# A minibinder for a Micromonospora UTRA domain

## The starting design

The target was a UTRA domain-containing protein from Micromonospora, possibly represented here by a single domain, and the binder was a 67-residue miniprotein.

Target sequence: MAGRDTAQLFTLGVELARIVDEVRARPPSPDEAELLDIEPGVSVLALRKTSIDITDRIVEVADVVFPGDRTELVYPAELKRWKP

Starting design: MIFRIHRDPDGEISRIEYVDKDGEEVADVPDVEEEELPDGLVRYTFTLIDEDGKKRTLPILVRIRRR

Modelled complex:
Amino acid sequence: MAGRDTAQLFTLGVELARIVDEVRARPPSPDEAELLDIEPGVSVLALRKTSIDITDRIVEVADVVFPGDRTELVYPAELKRWKP
Amino acid sequence: MIFRIHRDPDGEISRIEYVDKDGEEVADVPDVEEEELPDGLVRYTFTLIDEDGKKRTLPILVRIRRR
Repeated sequence: MAGRDTAQLFTLGVELARIVDEVRARPPSPDEAELLDIEPGVSVLALRKTSIDITDRIVEVADVVFPGDRTELVYPAELKRWKP
Repeated sequence: MIFRIHRDPDGEISRIEYVDKDGEEVADVPDVEEEELPDGLVRYTFTLIDEDGKKRTLPILVRIRRR
């Protein structure tokens, strides 16, 4: 059940309009440090992904924690093309 | 030595790669293991083989709330 994506929500009749990602660096909790095998002094990248439907309502919030010493997050951004 | 996680515009992971000390990218598709934990938390562990043949792993924690 975890890790479901936009296509699954669409199957349930939910159409998404936008995704908001919020990323921050912070110290891990003790549980996070153990579960992610994080050495002392290593931070985590904490990502909160909010999925918003076409009626401007939040339909899903995902909290994701990455070990900060081994992770890069890459977000491609396409610039708007000029149409003749 | 970094796992590079690529996000598409939909906020989904489009691919995961490993960048070694020489800047080389690994082309293998990572193996994914899933472990459910208490209180709706899930640990995913990604494993791939770098160019030296060594296994590299990345655990992440995920909690999803739907409305």

The design sat on the target through two strands. Its first strand made backbone hydrogen bonds with target Arg70, Glu72 and Val74, while its fifth strand and tail paired with target Val59, Val61, Asp63 and Val65. Binder Ile5 and Ile60 both touched target Phe66, and binder Leu37, Arg43, Pro59 and Leu61 lay against the target helix carrying Glu32, Leu35 and Leu36. Salt bridges were scattered around these contacts.

All structures and outcomes here were computed from models of the complex, and none was measured. Each step made one or more changes to the baseline, meaning the best binder up to that point, and was compared with it.

## The helix contact and the strand ends

Step 1 changed Leu37 to Glu, Ile60 to Ala and Leu61 to Met, and was predicted to weaken binding greatly. Binder Glu37 gave up the contact with target Leu35, and binder Arg43 lost its hydrogen bond to that residue's backbone. Ala60 and Met61 kept their predecessors' partners. Less nonpolar cover on the helix was a plausible cause, but the three changes could not be separated.

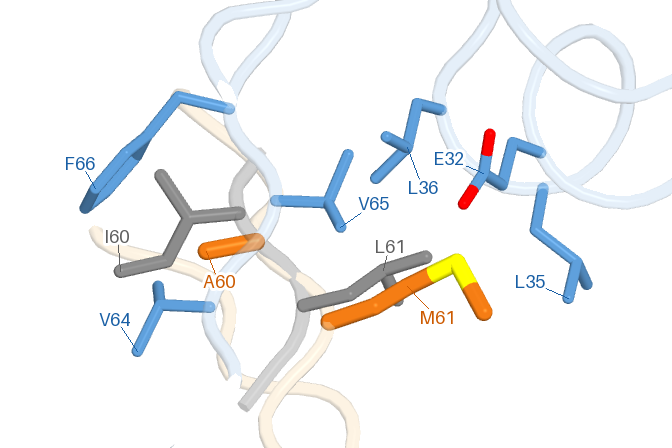
Leu61 to Met and Ile60 to Ala near target Glu32, Leu35, Leu36 and Phe66, with old side chains in gray, new ones in orange and target residues in blue. Dashes in these pictures mark polar contacts in a single prediction; the discussion ignores those that don't recur across predictions.

Step 2 combined Arg43 to Lys, Tyr44 to Arg and Arg67 to Lys, and scored level with the baseline. Both lysines preserved hydrogen bonds to the target backbone, at Leu35 and Val59 respectively, although they no longer nestled against those residues. Binder Arg44 only grazed target Asp5. The start remained the baseline.

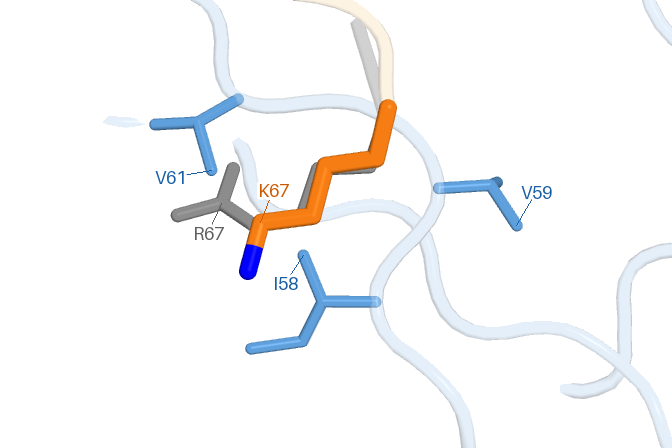
Arg67 to Lys beside target Ile58, Val59 and Val61.

In step 3, Arg4 to His, Glu12 to Leu and Arg66 to Tyr together left predicted binding about the same. The binder settled into a different position, and all three residues lost their salt bridges, to target Glu72, Lys49 and Glu60 respectively. His4 hydrogen-bonded to Glu72 instead, and Tyr66 lay along target Ile58 to Val61. Binder Arg67 took over the bridge to Glu60 but lost its backbone bond to target Val59. Gains and losses may have cancelled, and nothing was kept.

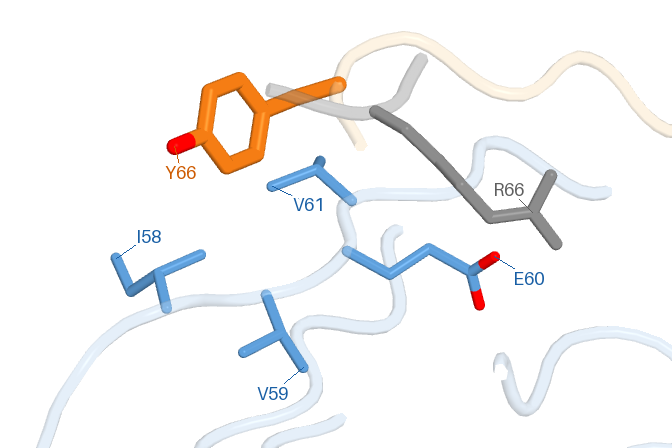
Arg66 to Tyr along target Ile58, Val59, Glu60 and Val61, with the old binder laid onto the new pose.

## The first strand

Step 4 changed Arg7 to Ile, which was predicted to strengthen binding. The arginine had formed a salt bridge with target Asp21, but had also placed its positive charge near target Lys49. Isoleucine removed both interactions while keeping the backbone bond to target Val74 and the contact with target Tyr75. A branched, nonpolar side chain favors strand geometry and probably suited this mixed-charge site better. This design became the baseline.

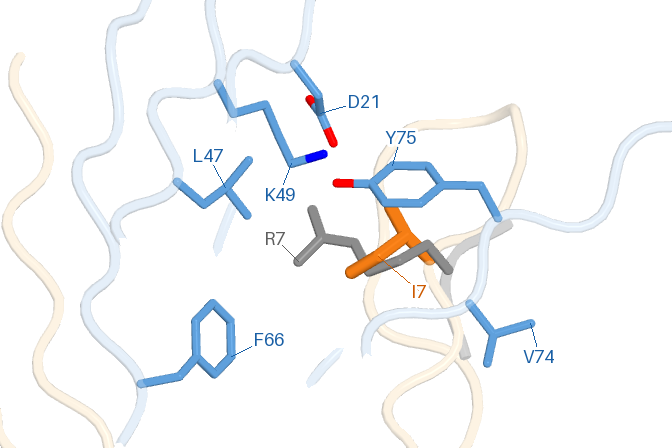
Arg7 to Ile among target Asp21, Leu47, Lys49, Phe66, Val74 and Tyr75.

Ile5 to Val, in step 5, was expected neither to help nor to hurt. The shorter side chain still reached target Phe66, touched target Leu73 in place of Thr71, and left the backbone pairing intact. Binder Leu58 also picked up target Arg70. Either branched residue seemed to fit, and the baseline kept isoleucine.

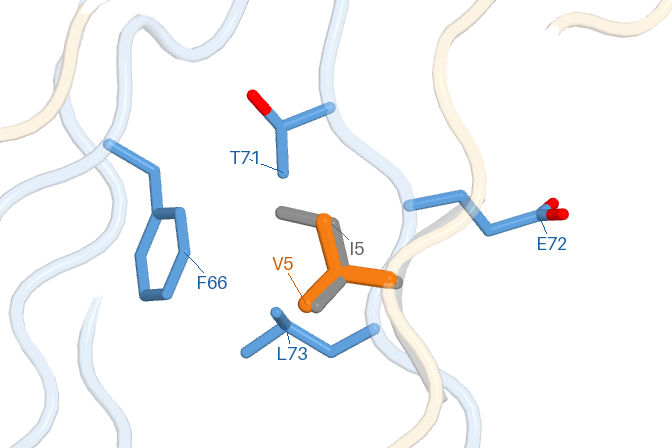
Ile5 to Val beside target Phe66, Thr71, Glu72 and Leu73.

## The termini and the first loop

Step 6 tried Arg67 to Lys alone and scored about the same as the baseline. Lysine retained the charge and the backbone bond to target Val59, and leaned on that valine as well. The added contact brought no evident benefit, so the change was dropped.

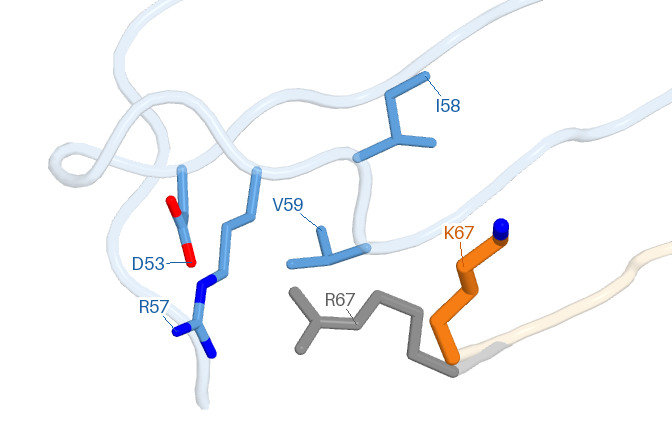
Arg67 to Lys near target Asp53, Arg57, Ile58 and Val59.

Step 7 brought together Ile2 to Leu, Ile64 to Val and Arg67 to Gln, with little effect on the predicted stability of the complex. Binder Leu2 lost touch with target Thr71, and Val64 with target Ala62. Gln67 held the backbone bond and lay against target Ile58 and Val59. These small trades left the baseline in place.

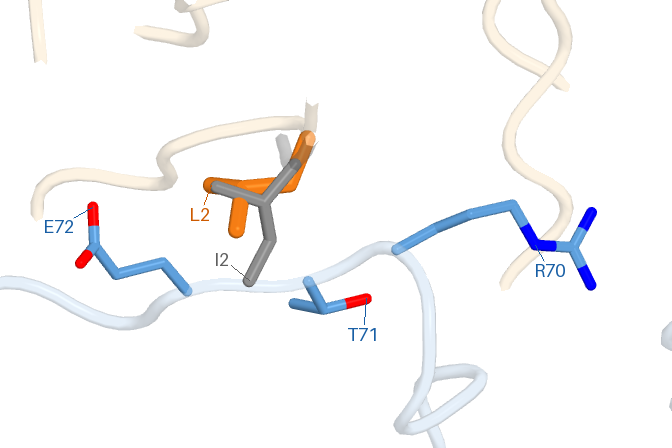
Ile2 to Leu beside target Arg70, Thr71 and Glu72.

Glu12 to Gln, Leu37 to Gln and Pro59 to Arg made up step 8, which scored on a par with the baseline and was not kept. Binder Gln12 moved from target Ala7 to hydrogen-bond with the backbone of target Phe10 and Thr11. Gln37 hardly reached target Leu35, while Arg59 exchanged contacts with target Leu36 and Pro67 for a salt bridge to target Asp37. New polar bonds may have offset the lost packing.

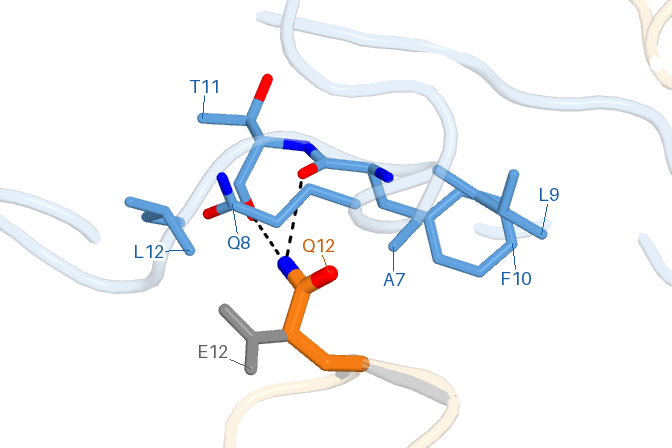
Glu12 to Gln beside the target loop from Ala7 to Leu12.

## Side chains along the strands

Step 9 changed Arg4 to Tyr, Pro9 to Met and Arg65 to Trp, a set predicted to destabilize the complex. Binder Tyr4 rested on target Glu72 and Val74 without the salt bridge, and binder Ile2 lost target Thr71. Trp65 added contact with target Val61 and Asp63, while Met9, like the proline, stayed almost clear of the target. Losing the polar link to Glu72 may have contributed, though no change was tested alone.

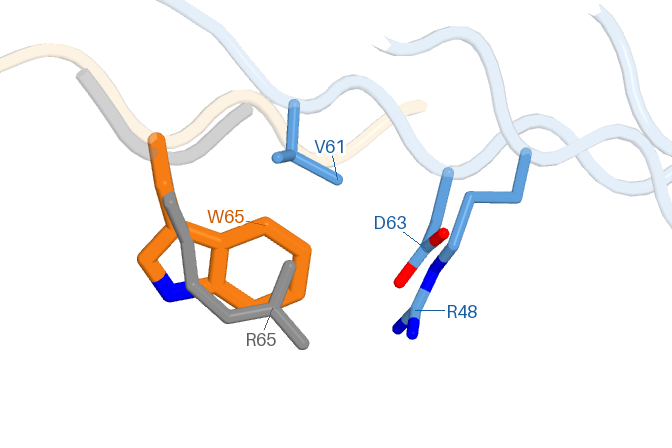
Arg65 to Trp near target Arg48, Val61 and Asp63.

Val32 to Ile, in step 10, made no real difference to predicted binding. The extra carbon turned a glancing contact with target Thr6 into a steady one. That threonine lay in a loop near the target's N-terminus, where a little more packing apparently counted for little. Valine stayed.

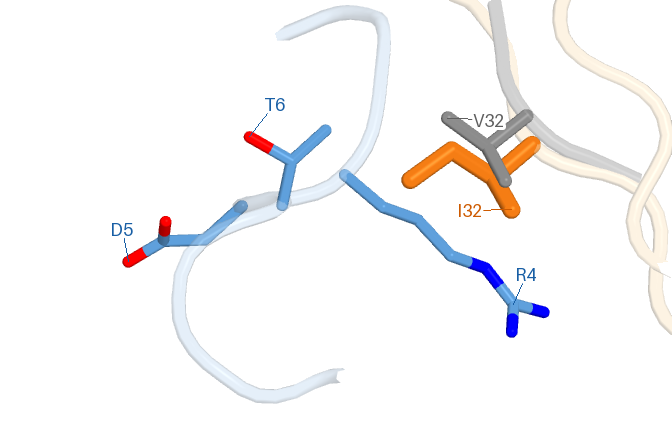
Val32 to Ile beside target Arg4, Asp5 and Thr6.

Step 11, Arg63 to Ala, scored much like the baseline and was set aside. Both residues bonded to target Asp63 backbone to backbone, and the arginine had made no salt bridge with it. The position seemed to contribute mainly through its main chain.

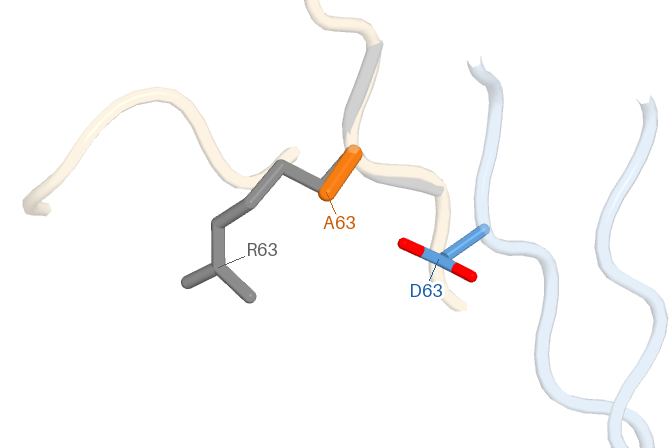
Arg63 to Ala opposite target Asp63.

## Around target Leu35, Phe66 and Tyr75

In step 12, Leu61 to His was predicted to destabilize the complex severely. Leucine had sat against target Glu32, Leu35 and Leu36 and bonded to the backbone of target Val65, and histidine sustained none of this. The binder moved, its Arg43 lost the bond to target Leu35, and even its Ile2 let go of target Arg70 and Thr71. A polar ring was probably a poor match for this leucine-lined site.

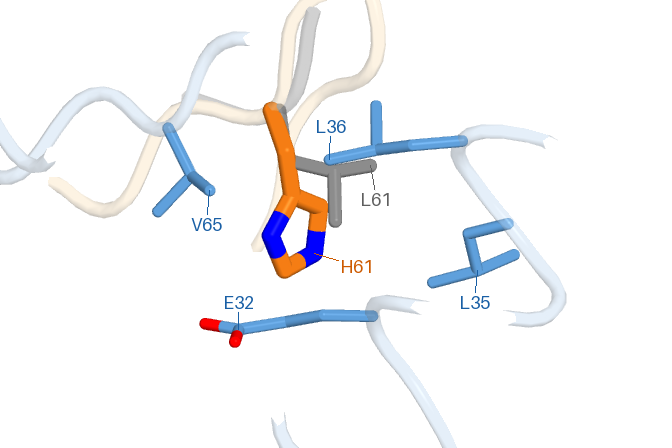
Leu61 to His near target Glu32, Leu35, Leu36 and Val65.

Step 13 changed Ile7 to Ser and scored below the baseline. Serine kept the backbone bond to target Val74 and still touched target Tyr75, so the partners alone did not explain the drop. Read alongside step 4, it suggested that removing charge was only part of isoleucine's advantage, and that nonpolar bulk or strand preference also mattered.

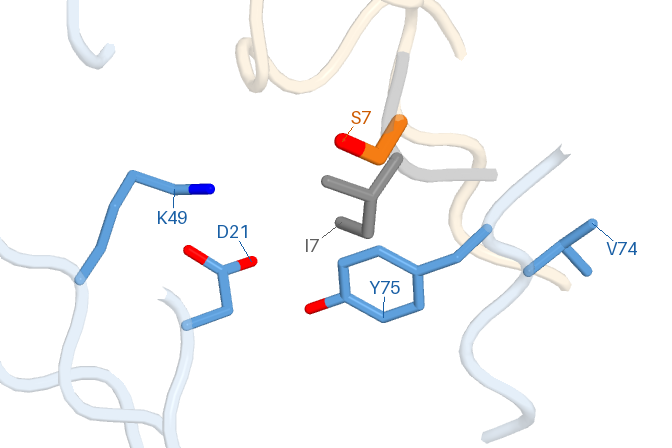
Ile7 to Ser near target Asp21, Lys49, Val74 and Tyr75.

Arg4 to Trp, Tyr44 to Pro and Ile60 to Met, combined in step 14, were expected to hurt badly. Binder Trp4 replaced the salt bridge to target Glu72 with a hydrogen bond, Pro44 lost the tyrosine's contact with target Leu9, and Met60 reached target Val64 as well as Phe66. Proline lacks a backbone NH and may have disrupted the binder's fourth strand, but the other changes could have shared the cost.

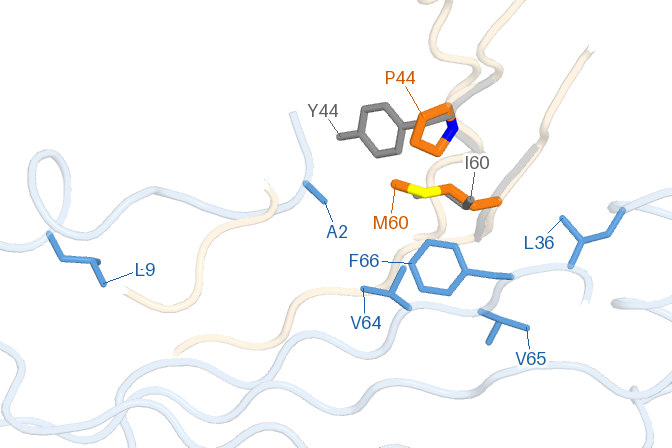
Ile60 to Met and Tyr44 to Pro, with target Leu9, Leu36, Val64, Val65 and Phe66.

## The strands and the target's N-terminal loop

Step 15 made Ile5 to Val, Val19 to Ile and Arg67 to Gln, and was predicted to stabilize the complex. Binder Val5 again traded target Thr71 for Leu73, Gln67 added contact with target Val59, and position 19 remained off the interface. Elsewhere, binder Glu12, Val32 and Leu58 gained target Phe10, Arg4 and Arg70, respectively. Val5 had been neutral alone and Gln67 had appeared in a neutral set, so the gain might have come from Ile19 or from the combination. All three entered the baseline.

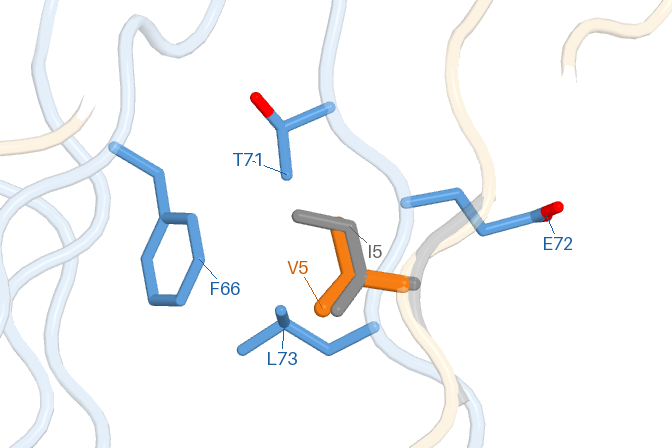
Ile5 to Val with target Phe66, Thr71, Glu72 and Leu73.

Step 16, Ile60 to Leu, scored about even with the new baseline and was not adopted. Leucine maintained the contact with target Phe66. Binder Glu12 lost target Phe10, and binder Ile13 lost target Leu9 and its backbone bond to target Thr6, which suggested that these loop contacts carried little weight.

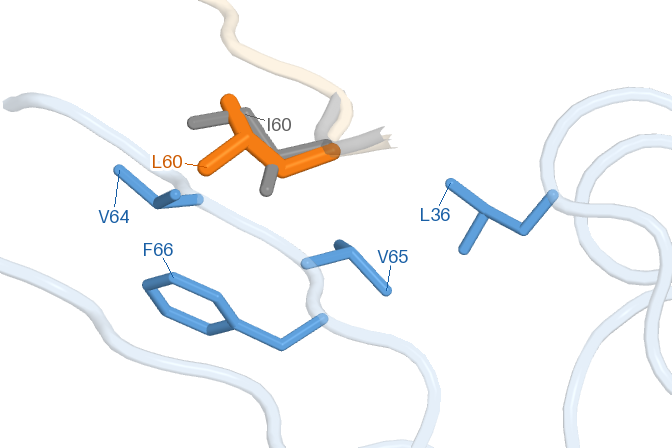
Ile60 to Leu near target Leu36, Val64, Val65 and Phe66.

In step 17, Gly11 to Tyr, Val32 to Trp and Leu61 to Ile were together predicted to weaken binding. Binder Tyr11 touched target Phe10, Leu16 and Ile19 but lost the glycine's backbone bond to target Lys49. Trp32 met target Asp5 and Thr6 instead of Arg4, and binder Phe46 lost Thr6. Ile61 kept all the leucine's partners. The bulky rings may have crowded the loops, although a poorer fit at position 61 was also possible.

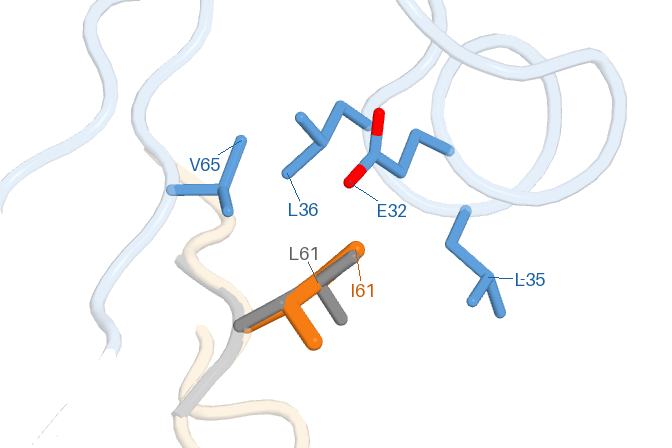
Leu61 to Ile against target Glu32, Leu35, Leu36 and Val65.

Step 18 changed Glu34 to Lys, leaving predicted binding essentially unchanged. Neither side chain engaged the target consistently, which probably explained why reversing the charge mattered so little. Binder Val32 lost its contact with target Arg4, and the baseline stood.

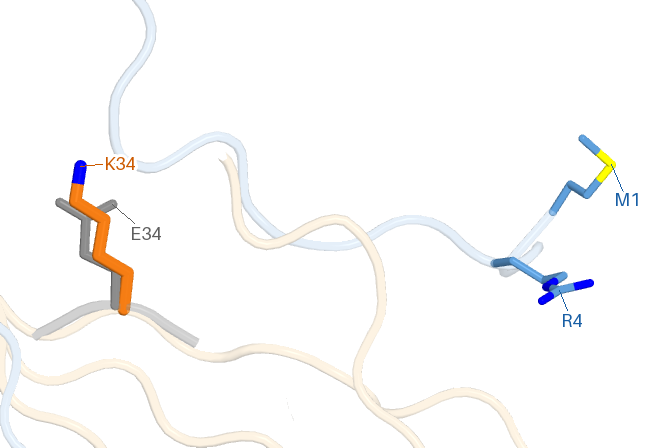
Glu34 to Lys with target Met1 and Arg4.

Step 19 combined Arg4 to Ser, Glu12 to Asp and Ile64 to Leu, and scored below the baseline. Binder Ser4 hydrogen-bonded to target Glu72 but lost the salt bridge and the contact with target Val74. Asp12 left target Ala7 and Phe10 for Gln8 and hydrogen bonds with Leu9 and Thr11, while Leu64 kept the same neighbors. The shortened side chain at position 4 was a plausible but unproven cause.

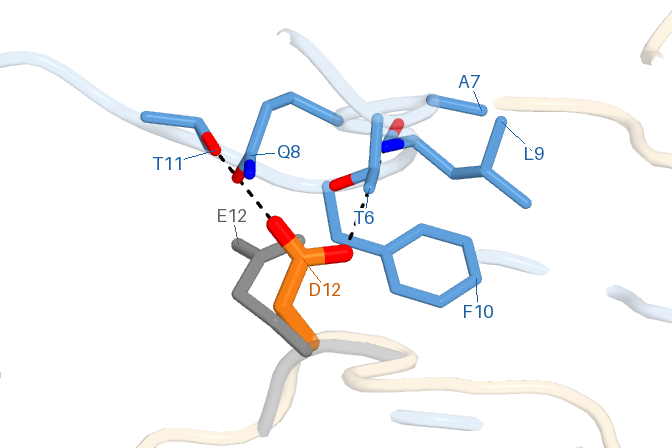
Glu12 to Asp beside the target loop from Thr6 to Thr11.

## The resulting design

The best design came from step 15 and carried Ile5 to Val, Arg7 to Ile, Val19 to Ile and Arg67 to Gln. It scored far above the start, and its interface was predicted with confidence.

Final design: MIFRVHIDPDGEISRIEYIDKDGEEVADVPDVEEEELPDGLVRYTFTLIDEDGKKRTLPILVRIRRQ

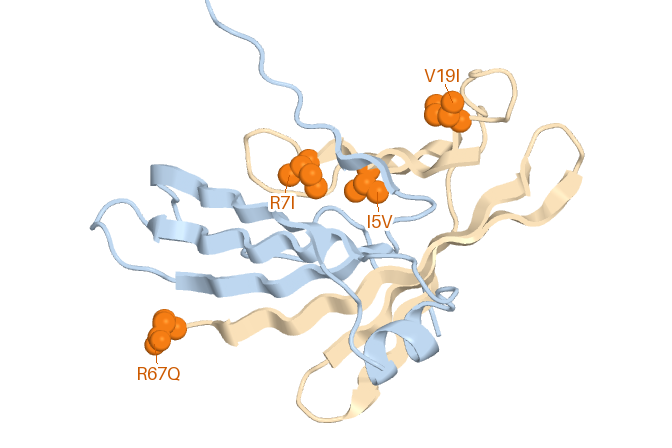
The whole final complex, with the target in pale blue, the binder in pale orange and side chains that differ from the start as orange spheres.

## What the target wants

The predictions favored a binder that paired backbones with two target stretches, Arg70 to Val74 and Val59 to Val65. The clearest side-chain preferences were leucine at binder position 61, against target Leu35 and Leu36, and isoleucine at position 7, beside target Tyr75. Next to target Phe66, they accepted isoleucine or valine at binder position 5 and isoleucine or leucine at position 60.

Arginine was the safest choice at binder position 4, bridging to target Glu72 and covering target Val74, although histidine passed in one combination. Binder positions 63 and 67 appeared to act mostly through the backbone and tolerated other side chains. Extra contact with the target's N-terminal loop was no reliable route to a predicted gain.

The predictions argued most directly against histidine at binder position 61 and arginine or serine at position 7. Proline at position 44, large rings at positions 11 and 32, and alanine or methionine at position 60 also called for caution, though each was seen only alongside other changes.